Side-chain replacements in a minibinder against a MarR family regulator

The target is a transcriptional regulator of the MarR family: MKSNSGFYISRIKQVNTRLLNKFLAQKNITAFNGEQGRILHVLWENDGISNRELSKKSGLAMSSLTTMLERMEEKNLLIRKFCPTDKRKILIFLTDYAKSLKSEYDEISDKMTEISFEGISNEERLAFETTLEKVLYNFEKAEQEFNKK

The starting minibinder is: MDELTKALDEFDDKLFFYAWDRGIDLDKASFFYGDVYSTFQALKRLAESSKDKKEQEKKLQAIVDFLKKNMQKIIEEKFKNQ

Predicted starting complex, target first:
């Protein structure tokens, strides 16, 4: 069976991020780019989480995330602290500067959602999201089985 | 749409397909695009600080021409060891 799903998923992520960058530029937001905004989105919901938890919630591999976190810390968006009870665990906290940027990001995020589903009914959106969850589950299950070997 | 935005879109597409065709990590490609985008936006802001409109337009055109001429080389240099 041939499928274009992998290509479309990758292209949607690419174009979505590129469009997000354009909206950030339009609002003169230079503090972060679209990829960093996706990391900030997770942290705005709940900061003080570990590298591993952030990796899971952002969908970024640990090596890619570590590189980006270093750049974001240099830009005063976050700080990394050792967990007081486990010095091997690093927790990620937003700065006050990064917290101040949330409302502008939320405006852009809402607009992106409107663009994503323009001309798409609620029934189609729900079916699409449900199918994506099933596909994700299949890959995560397969990966767990692979890692048991 | 201005010429710089158009060139950056072209750069992003070239980078995506370069990485896609070679099995390069698309997250790394996306991060690199972000760096390039930010750099050229900063160059645009610097050009826009020029005191007259003719000088500003000349600087903006030079920025666009540089990106268009060099985008393939920039991509290849970044990932030649990947």
């Amino acid at each position: 069976m041939k499928s274009n799903s992998g290509f479309y998923i990758s292209r949607i992520k690419q174009v979505n991020t590129r469009l997000l960058n354009k909206f950030l530029a339009q609002k003169n937001i230079t503090a972060f780019n679209g990829e960093q905004g996706r990391i900030l989105h997770v942290l705005w919901e709940n900061d003080g989480i570990s590298n591993r938890e952030l990796s899971k919630k952002s969908g970024l591999a640990m090596s890619s995330l570590t590189t980006m976190l270093e750049r974001m810390e240099e830009k005063n968006l976050l700080i990394r602290k050792f967990c007081p009870t486990d010095k091997r665990k690093i927790l990620i906290f937003l700065t006050d500067y990064a917290k101040s940027l949330k409302s502008e990001y939320d405006e852009i995020s809402d607009k992106m959602t409107e663009i994503s589903f323009e001309g798409i009914s609620n029934e189609e959106r729900l079916a699409f999201e449900t199918t994506l969850e099933k596909v994700l589950y299949n890959f995560e299950k397969a990966e767990q089985e692979f890692n048991k070997k | 749409m201005d010429e710089l935005t158009k060139a950056l879109d072209e750069f992003d597409d070239k980078l995506f397909f370069y990485a896609w065709d070679r099995g390069i990590d698309l997250d790394k490609a996306s991060f690199f695009y972000g760096d390039v985008y930010s750099t050229f936006q900063a160059l645009k802001r610097l050009a826009e600080s020029s005191k007259d409109k003719k000088e500003q337009e000349k600087k903006l055109q030079a920025i666009v021409d540089f990106l268009k001429k060099n985008m393939q080389k920039i991509i290849e240099e970044k990932f030649k060891n990947q």

All structures and binding outcomes described here are computed predictions rather than measurements.

1. The first step applies p.Ser38Asp to the starting design, the initial reference. Binder Ser38, in helix 2, only grazes target Asn33. For this replacement, predicted binding is much higher. Asp38 packs against and hydrogen-bonds to Asn33 and forms a salt bridge with target Lys75, suggesting that a carboxylate suits this polar, positive patch. The variant becomes the reference.

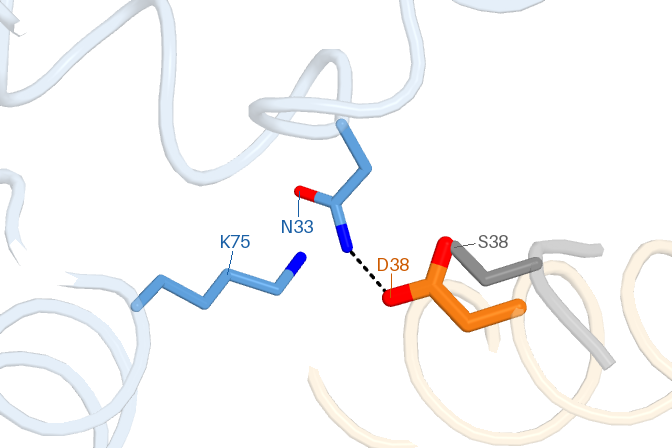
Close-up of p.Ser38Asp with target Asn33 and Lys75, showing the old side chain in gray, the new in orange and target residues in blue. Throughout, dashed lines are the polar contacts of just the one model drawn; some don't hold up in repeat predictions, and the text doesn't count them.

2. In helix 1, p.Asp13Ser replaces an aspartate that pairs with target Arg11 and Arg18 and hydrogen-bonds to Gln14. The variant's predicted affinity decreases. Ser13 merely brushes Gln14 and Arg18, and two nearby contacts disappear: binder Phe17 with Arg11, and the binder Asp9 backbone with Arg18. A short, neutral side chain probably cannot hold this polar network together.

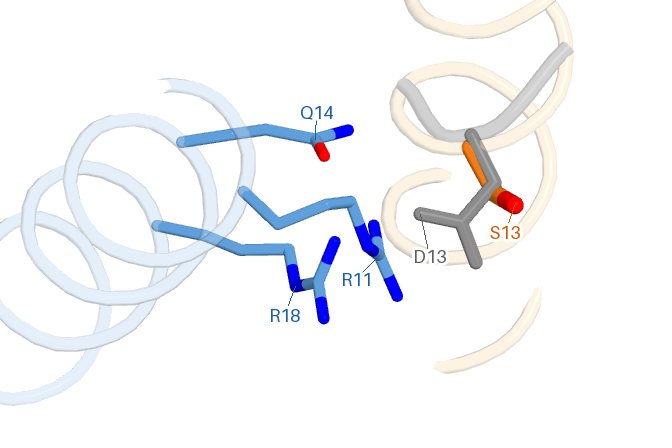
Replacement p.Asp13Ser beside target Arg11, Gln14 and Arg18.

3. This step combines p.Asp9Trp, p.Asp12Tyr and p.Phe16Tyr. Binder Asp9 pairs with target Arg18 and Lys22, Asp12 engages target Gln14 and Arg18, and Phe16 lies against target Phe7, Ser10, Arg11 and Gln14. The complex is expected to form far less readily. No reliable pose emerges. Losing two acids opposite a basic surface may contribute, but the individual effects cannot be separated here.

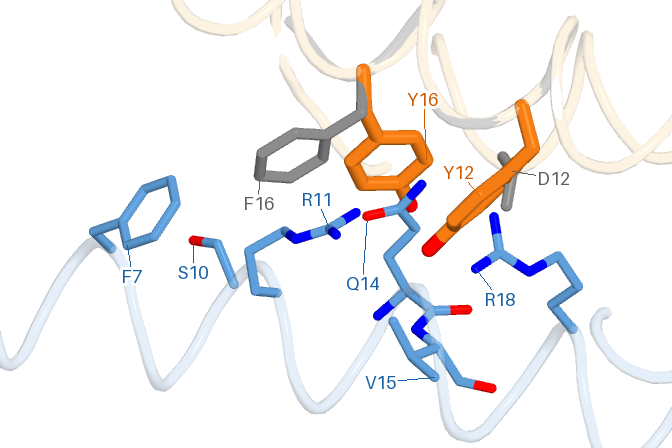
Replacements p.Asp12Tyr and p.Phe16Tyr, overlaid on the reference pose, near target Phe7, Arg11, Gln14 and Arg18.

4. Replacement p.Tyr37Arg alters a helix 2 tyrosine that rests on target Asn21 and hydrogen-bonds to its backbone. Computed binding is lower. Arg37 still touches and hydrogen-bonds to Asn21, though no longer to its backbone. Binder Asp38 also loses its salt bridge, and binder Ser30 its hydrogen bond to target Glu35, so the cost may be spread along the helix.

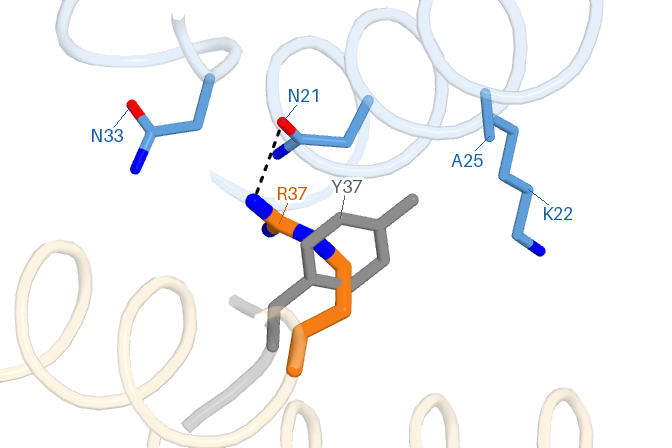
Replacement p.Tyr37Arg with target Asn21, Lys22, Ala25 and Asn33.

5. Here p.Asp13Leu, p.Phe16Met and p.Tyr33Arg come together. Binder Asp13 and Phe16 both engage target Arg11 and Gln14, while binder Tyr33 skims target Arg18, Asn21 and Glu35. The variant's modelled affinity decreases sharply. The binder cannot be placed with confidence, although removing an acid and adding a base near target arginines is plausibly unfavorable.

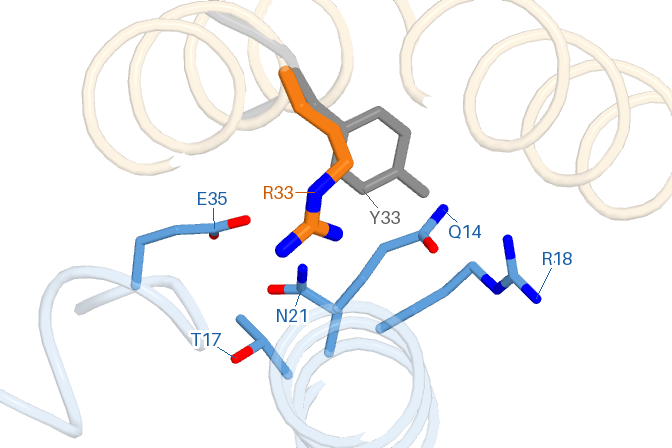
Replacement p.Tyr33Arg, overlaid on the reference pose, near target Arg18, Asn21 and Glu35.

6. This step joins p.Asp9Leu, p.Phe17Tyr and p.Phe31Lys. Binder Asp9 pairs with target Arg18 and Lys22, Phe17 covers target Phe7 and Arg11, and Phe31 meets target Glu35, Leu60, Ser64 and Met68. The complex is predicted to form much less readily. Its geometry is uncertain. Lost salt bridges and a charge beside nonpolar Leu60 and Met68 are possible causes, neither tested alone.

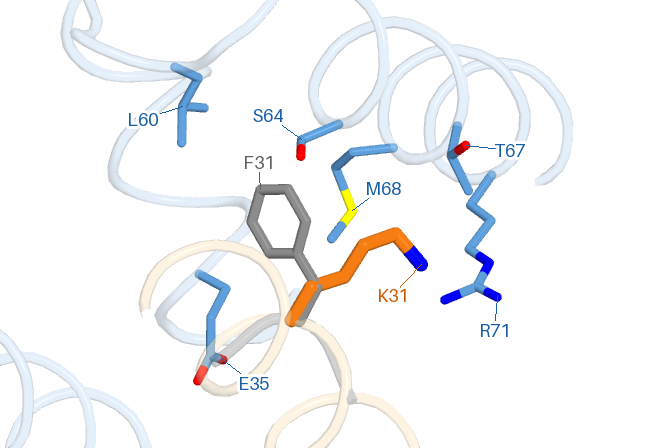
Replacement p.Phe31Lys, overlaid on the reference pose, near target Glu35, Leu60, Ser64 and Met68.

7. Replacement p.Phe31Val removes the helix 2 ring that contacts target Glu35, Leu60, Ser64 and Met68. Predicted binding is higher. Val31 sits against target Thr67 and Met68, and binder Asp35 now meets target Arg71, although binder Ser30 loses its bond to Glu35. A compact nonpolar group may let the helix settle more comfortably. This variant becomes the reference.

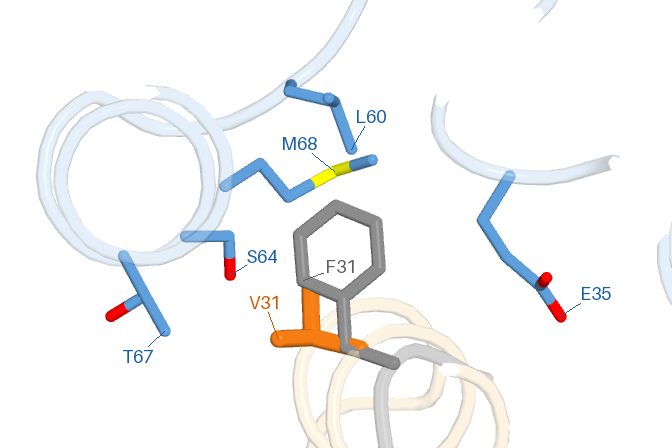
Replacement p.Phe31Val among target Glu35, Leu60, Ser64, Thr67 and Met68.

8. Made alone, p.Phe16Tyr adds a hydroxyl to the ring lying against target Phe7, Ser10, Arg11 and Gln14. The variant's computed affinity decreases greatly. Tyr16 hydrogen-bonds to Ser10 and retains Arg11 and Gln14, but leaves Phe7. Elsewhere, binder Thr5 gains target Lys22 and binder Asp35 loses target Arg71. The new hydrogen bond apparently cannot repay the lost aromatic packing.

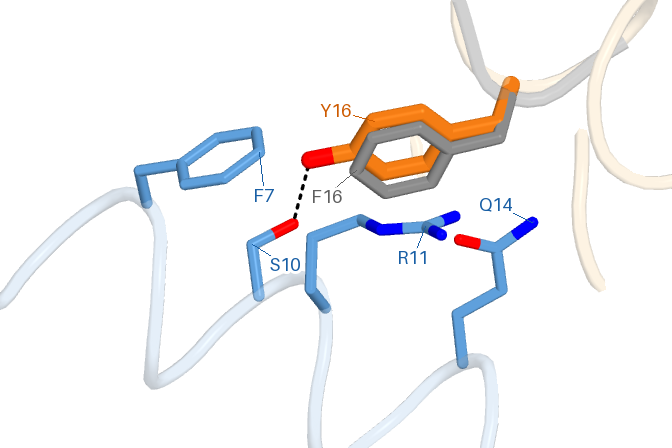
Replacement p.Phe16Tyr with target Phe7, Ser10, Arg11 and Gln14.

9. Replacement p.Asp13Glu lengthens the acid that engages target Arg11, Gln14 and Arg18. The complex is expected to form less readily. Glu13 keeps both salt bridges, and binder Ser30 regains its bond to target Glu35. As with serine, however, the hydrogen bond to Gln14 and that from the binder Asp9 backbone to Arg18 vanish. Length therefore seems to matter even when charge is preserved.

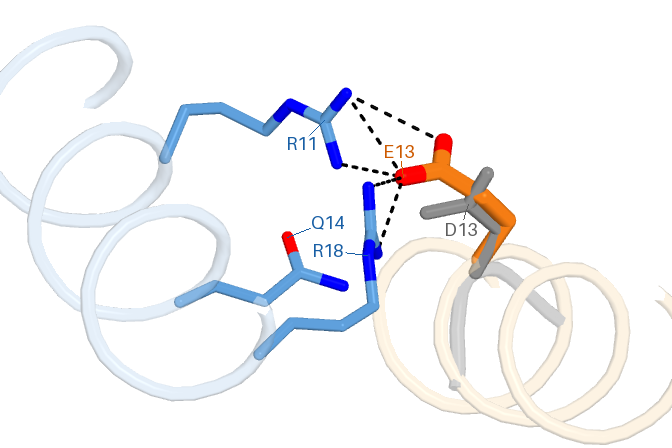
Replacement p.Asp13Glu beside target Arg11, Gln14 and Arg18.

10. With binder Val31 now present, p.Tyr37Arg replaces a tyrosine that touches target Asn21 and Asn33 and bonds to the Asn21 backbone. Modelled binding is lower. Arg37 trades these contacts for a salt bridge with target Glu35. Binder Gly34 and Asp38 lose their hydrogen bonds to Asn33, and binder Asp35 leaves target Arg71, losses that probably outweigh the new ion pair.

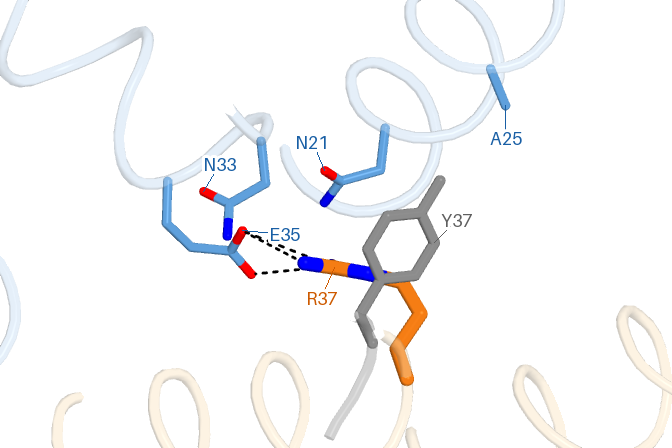
Replacement p.Tyr37Arg with target Asn21, Ala25, Asn33 and Glu35.

11. Replacement p.Asp38Gly removes the side chain that engages target Asn33 and Lys75. The variant's predicted affinity decreases steeply. Gly38 makes no lasting contact, and binder Gly34 and Asp35 lose their holds on target Asn33 and Arg71, respectively. Together with step 1, this suggests that the aspartate anchors the region; glycine may also loosen the helix.

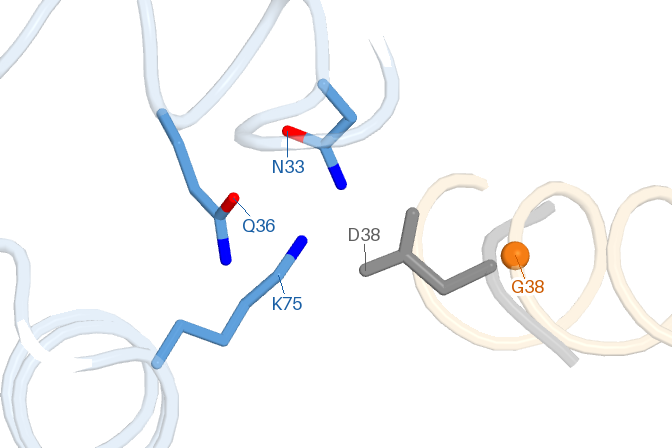
Replacement p.Asp38Gly near target Asn33, Gln36 and Lys75.

12. In helix 1, p.Phe17Ala truncates a side chain resting on target Phe7 and Arg11. The complex is predicted to form far less readily. Ala17 has no persistent partner, while the other contacts remain, so the ring's own packing probably accounts for the difference.

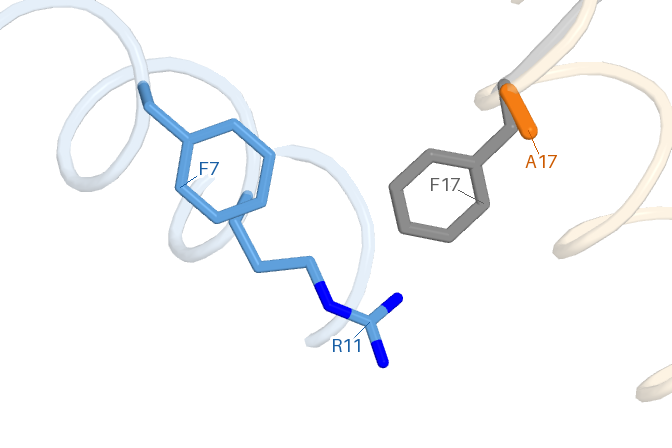
Replacement p.Phe17Ala opposite target Phe7 and Arg11.

13. This step combines p.Lys28Glu, p.Ala42Gly and p.Gln56Arg. Binder Lys28 grazes target Ser63 and Ser64, whereas binder Ala42 in helix 2 and Gln56 in helix 3 make no sustained target contact. For the combination, computed binding is higher. Glu28 only brushes Ser64, and the other two still lack partners. These contacts do not explain the gain, and no single replacement can be credited. All three enter the reference.

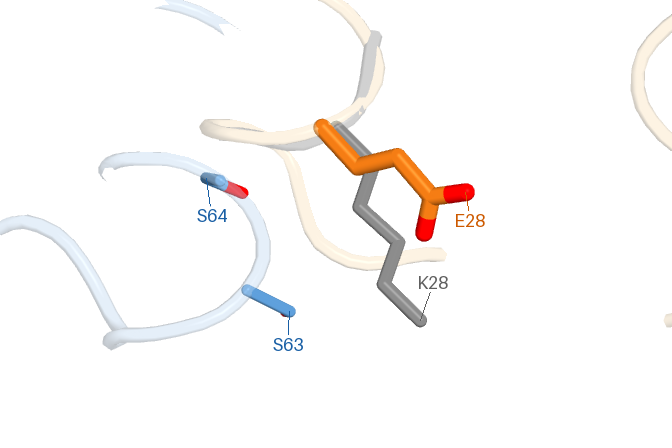
Replacement p.Lys28Glu near target Ser63 and Ser64.

14. Helix 2 receives p.Ser30Asn, p.Asp35Gln and p.Tyr37Gly. Binder Ser30 lightly touches target Glu35, Asp35 forms a salt bridge with target Arg71, and Tyr37 holds target Asn21. The variant's expected affinity decreases sharply. No dependable arrangement is found. Losing both an ion pair and a ring could be responsible, though each replacement's share is unknown.

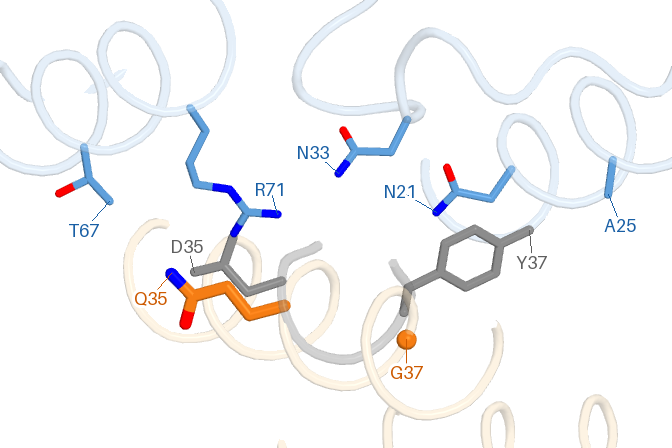
Replacements p.Tyr37Gly and p.Asp35Gln with target Asn21, Asn33, Thr67 and Arg71.

15. Replacement p.Val31Met extends the side chain seated on target Thr67 and Met68. The complex is predicted to form less readily. Met31 keeps both partners and adds target Ser64, which phenylalanine also reaches. Since valine outperforms both larger residues, compact shape appears to count for more than extra contact here.

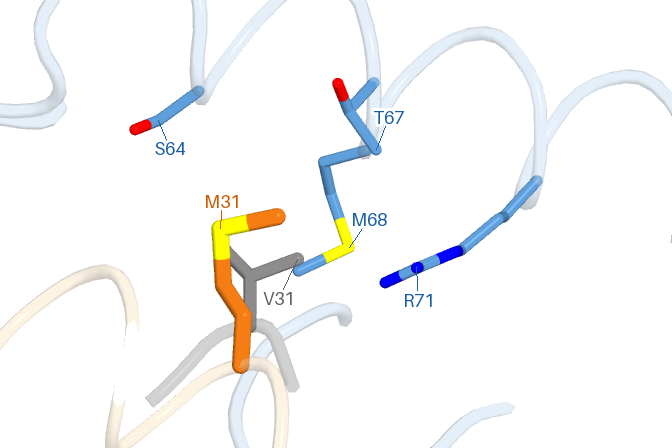
Replacement p.Val31Met among target Ser64, Thr67, Met68 and Arg71.

16. On the reference from step 13, p.Tyr37Arg removes the tyrosine that lies on target Asn21 and bonds to its backbone. Predicted binding is much lower. Arg37 pairs with target Glu35, while binder Gly34 and Asp38 lose contacts with target Asn33. In every background, arginine forfeits the Asn21 backbone bond and disturbs Asp38, a likely common cause.

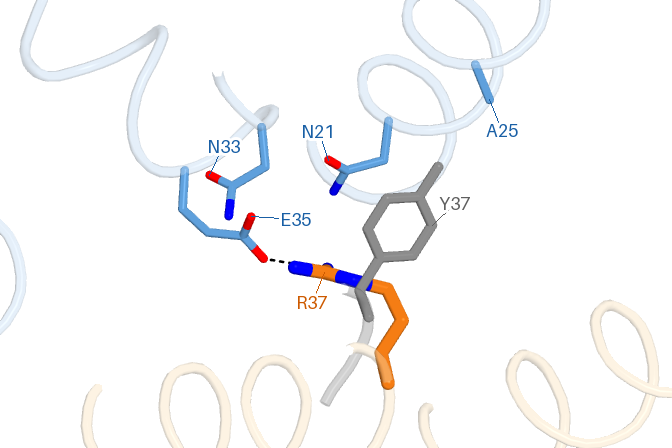
Replacement p.Tyr37Arg beside target Asn21, Ala25, Asn33 and Glu35.

17. By itself, p.Ser30Asn enlarges a residue in marginal contact with target Glu35. The variant's modelled affinity decreases. Asn30 only skims target Lys13 and Glu35, so the contacts offer no clear explanation.

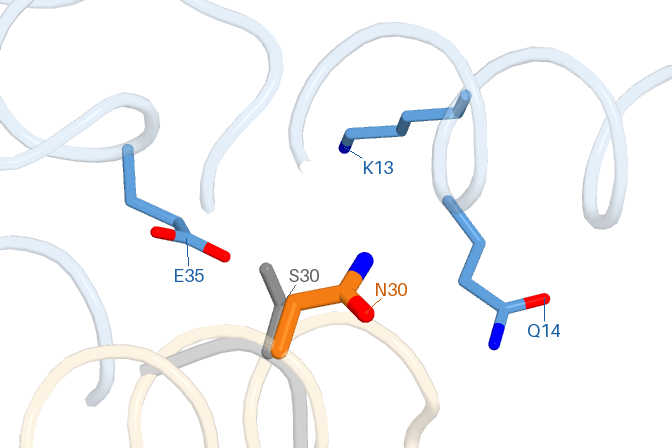
Replacement p.Ser30Asn near target Lys13, Gln14 and Glu35.

18. This step joins p.Phe17Tyr, p.Asp27Glu and p.Tyr33His. Binder Phe17 covers target Phe7 and Arg11, Asp27 pairs with target Lys13 and touches Leu60, and Tyr33 grazes target Asn21 and Glu35. The complex is expected to form about as readily, and the reference is unchanged. Tyr17 retains only Phe7, and binder Asp9 loses its salt bridge to target Arg18. Glu27 exchanges Lys13 for hydrogen bonds to target Ser64 and the Ala61 backbone, while His33 bonds to Glu35. Gains and losses may cancel.

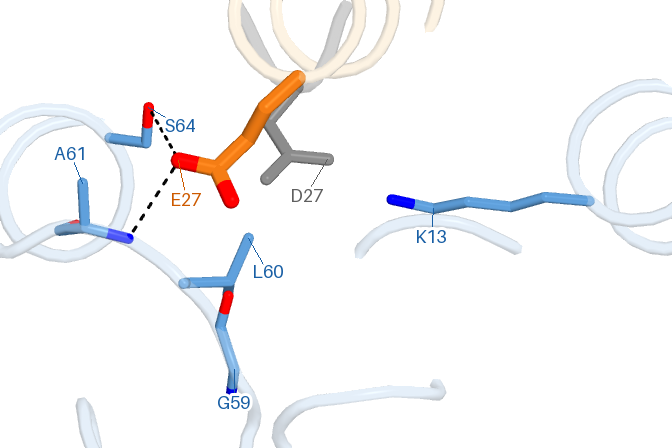
Replacement p.Asp27Glu with target Lys13, Gly59, Leu60, Ala61 and Ser64.

The best design is the reference from step 13, which carries p.Lys28Glu, p.Phe31Val, p.Ser38Asp, p.Ala42Gly and p.Gln56Arg. Its interface is confidently modelled, and its predicted binding far exceeds that of the start. Its sequence is: MDELTKALDEFDDKLFFYAWDRGIDLDEASVFYGDVYDTFQGLKRLAESSKDKKEREKKLQAIVDFLKKNMQKIIEEKFKNQ

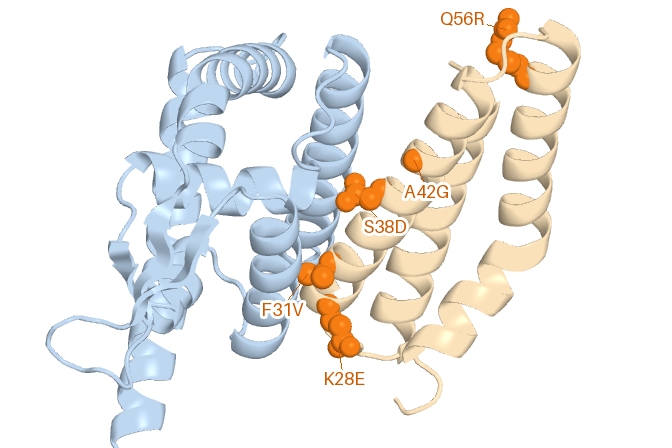
The final complex, with the target in pale blue, the binder in pale orange and side chains that differ from the start as orange spheres.

Against this target, the predictions favor acidic and aromatic residues on two binder helices. On helix 1, Asp9, Asp12 and Asp13 face the basic surface of target Arg11, Arg18 and Lys22, with aspartate preferred to serine or glutamate at position 13. Binder Phe16, Phe17 and the untested Trp20 gather around target Phe7. Helix 2 is best served by a compact valine at 31 against target Thr67 and Met68, a tyrosine at 37 reaching the target Asn21 backbone, and an aspartate at 38 engaging target Asn33 and Lys75.

The predictions disfavor a hydroxyl on binder Phe16, removal of the ring at 17, asparagine at 30, larger side chains at 31, arginine at 37 and loss of the acid at 38. They also argue against accepting a new hydrogen bond or salt bridge at the expense of the aromatic packing on target Phe7 or the hydrogen bonds to target Asn21 and Asn33.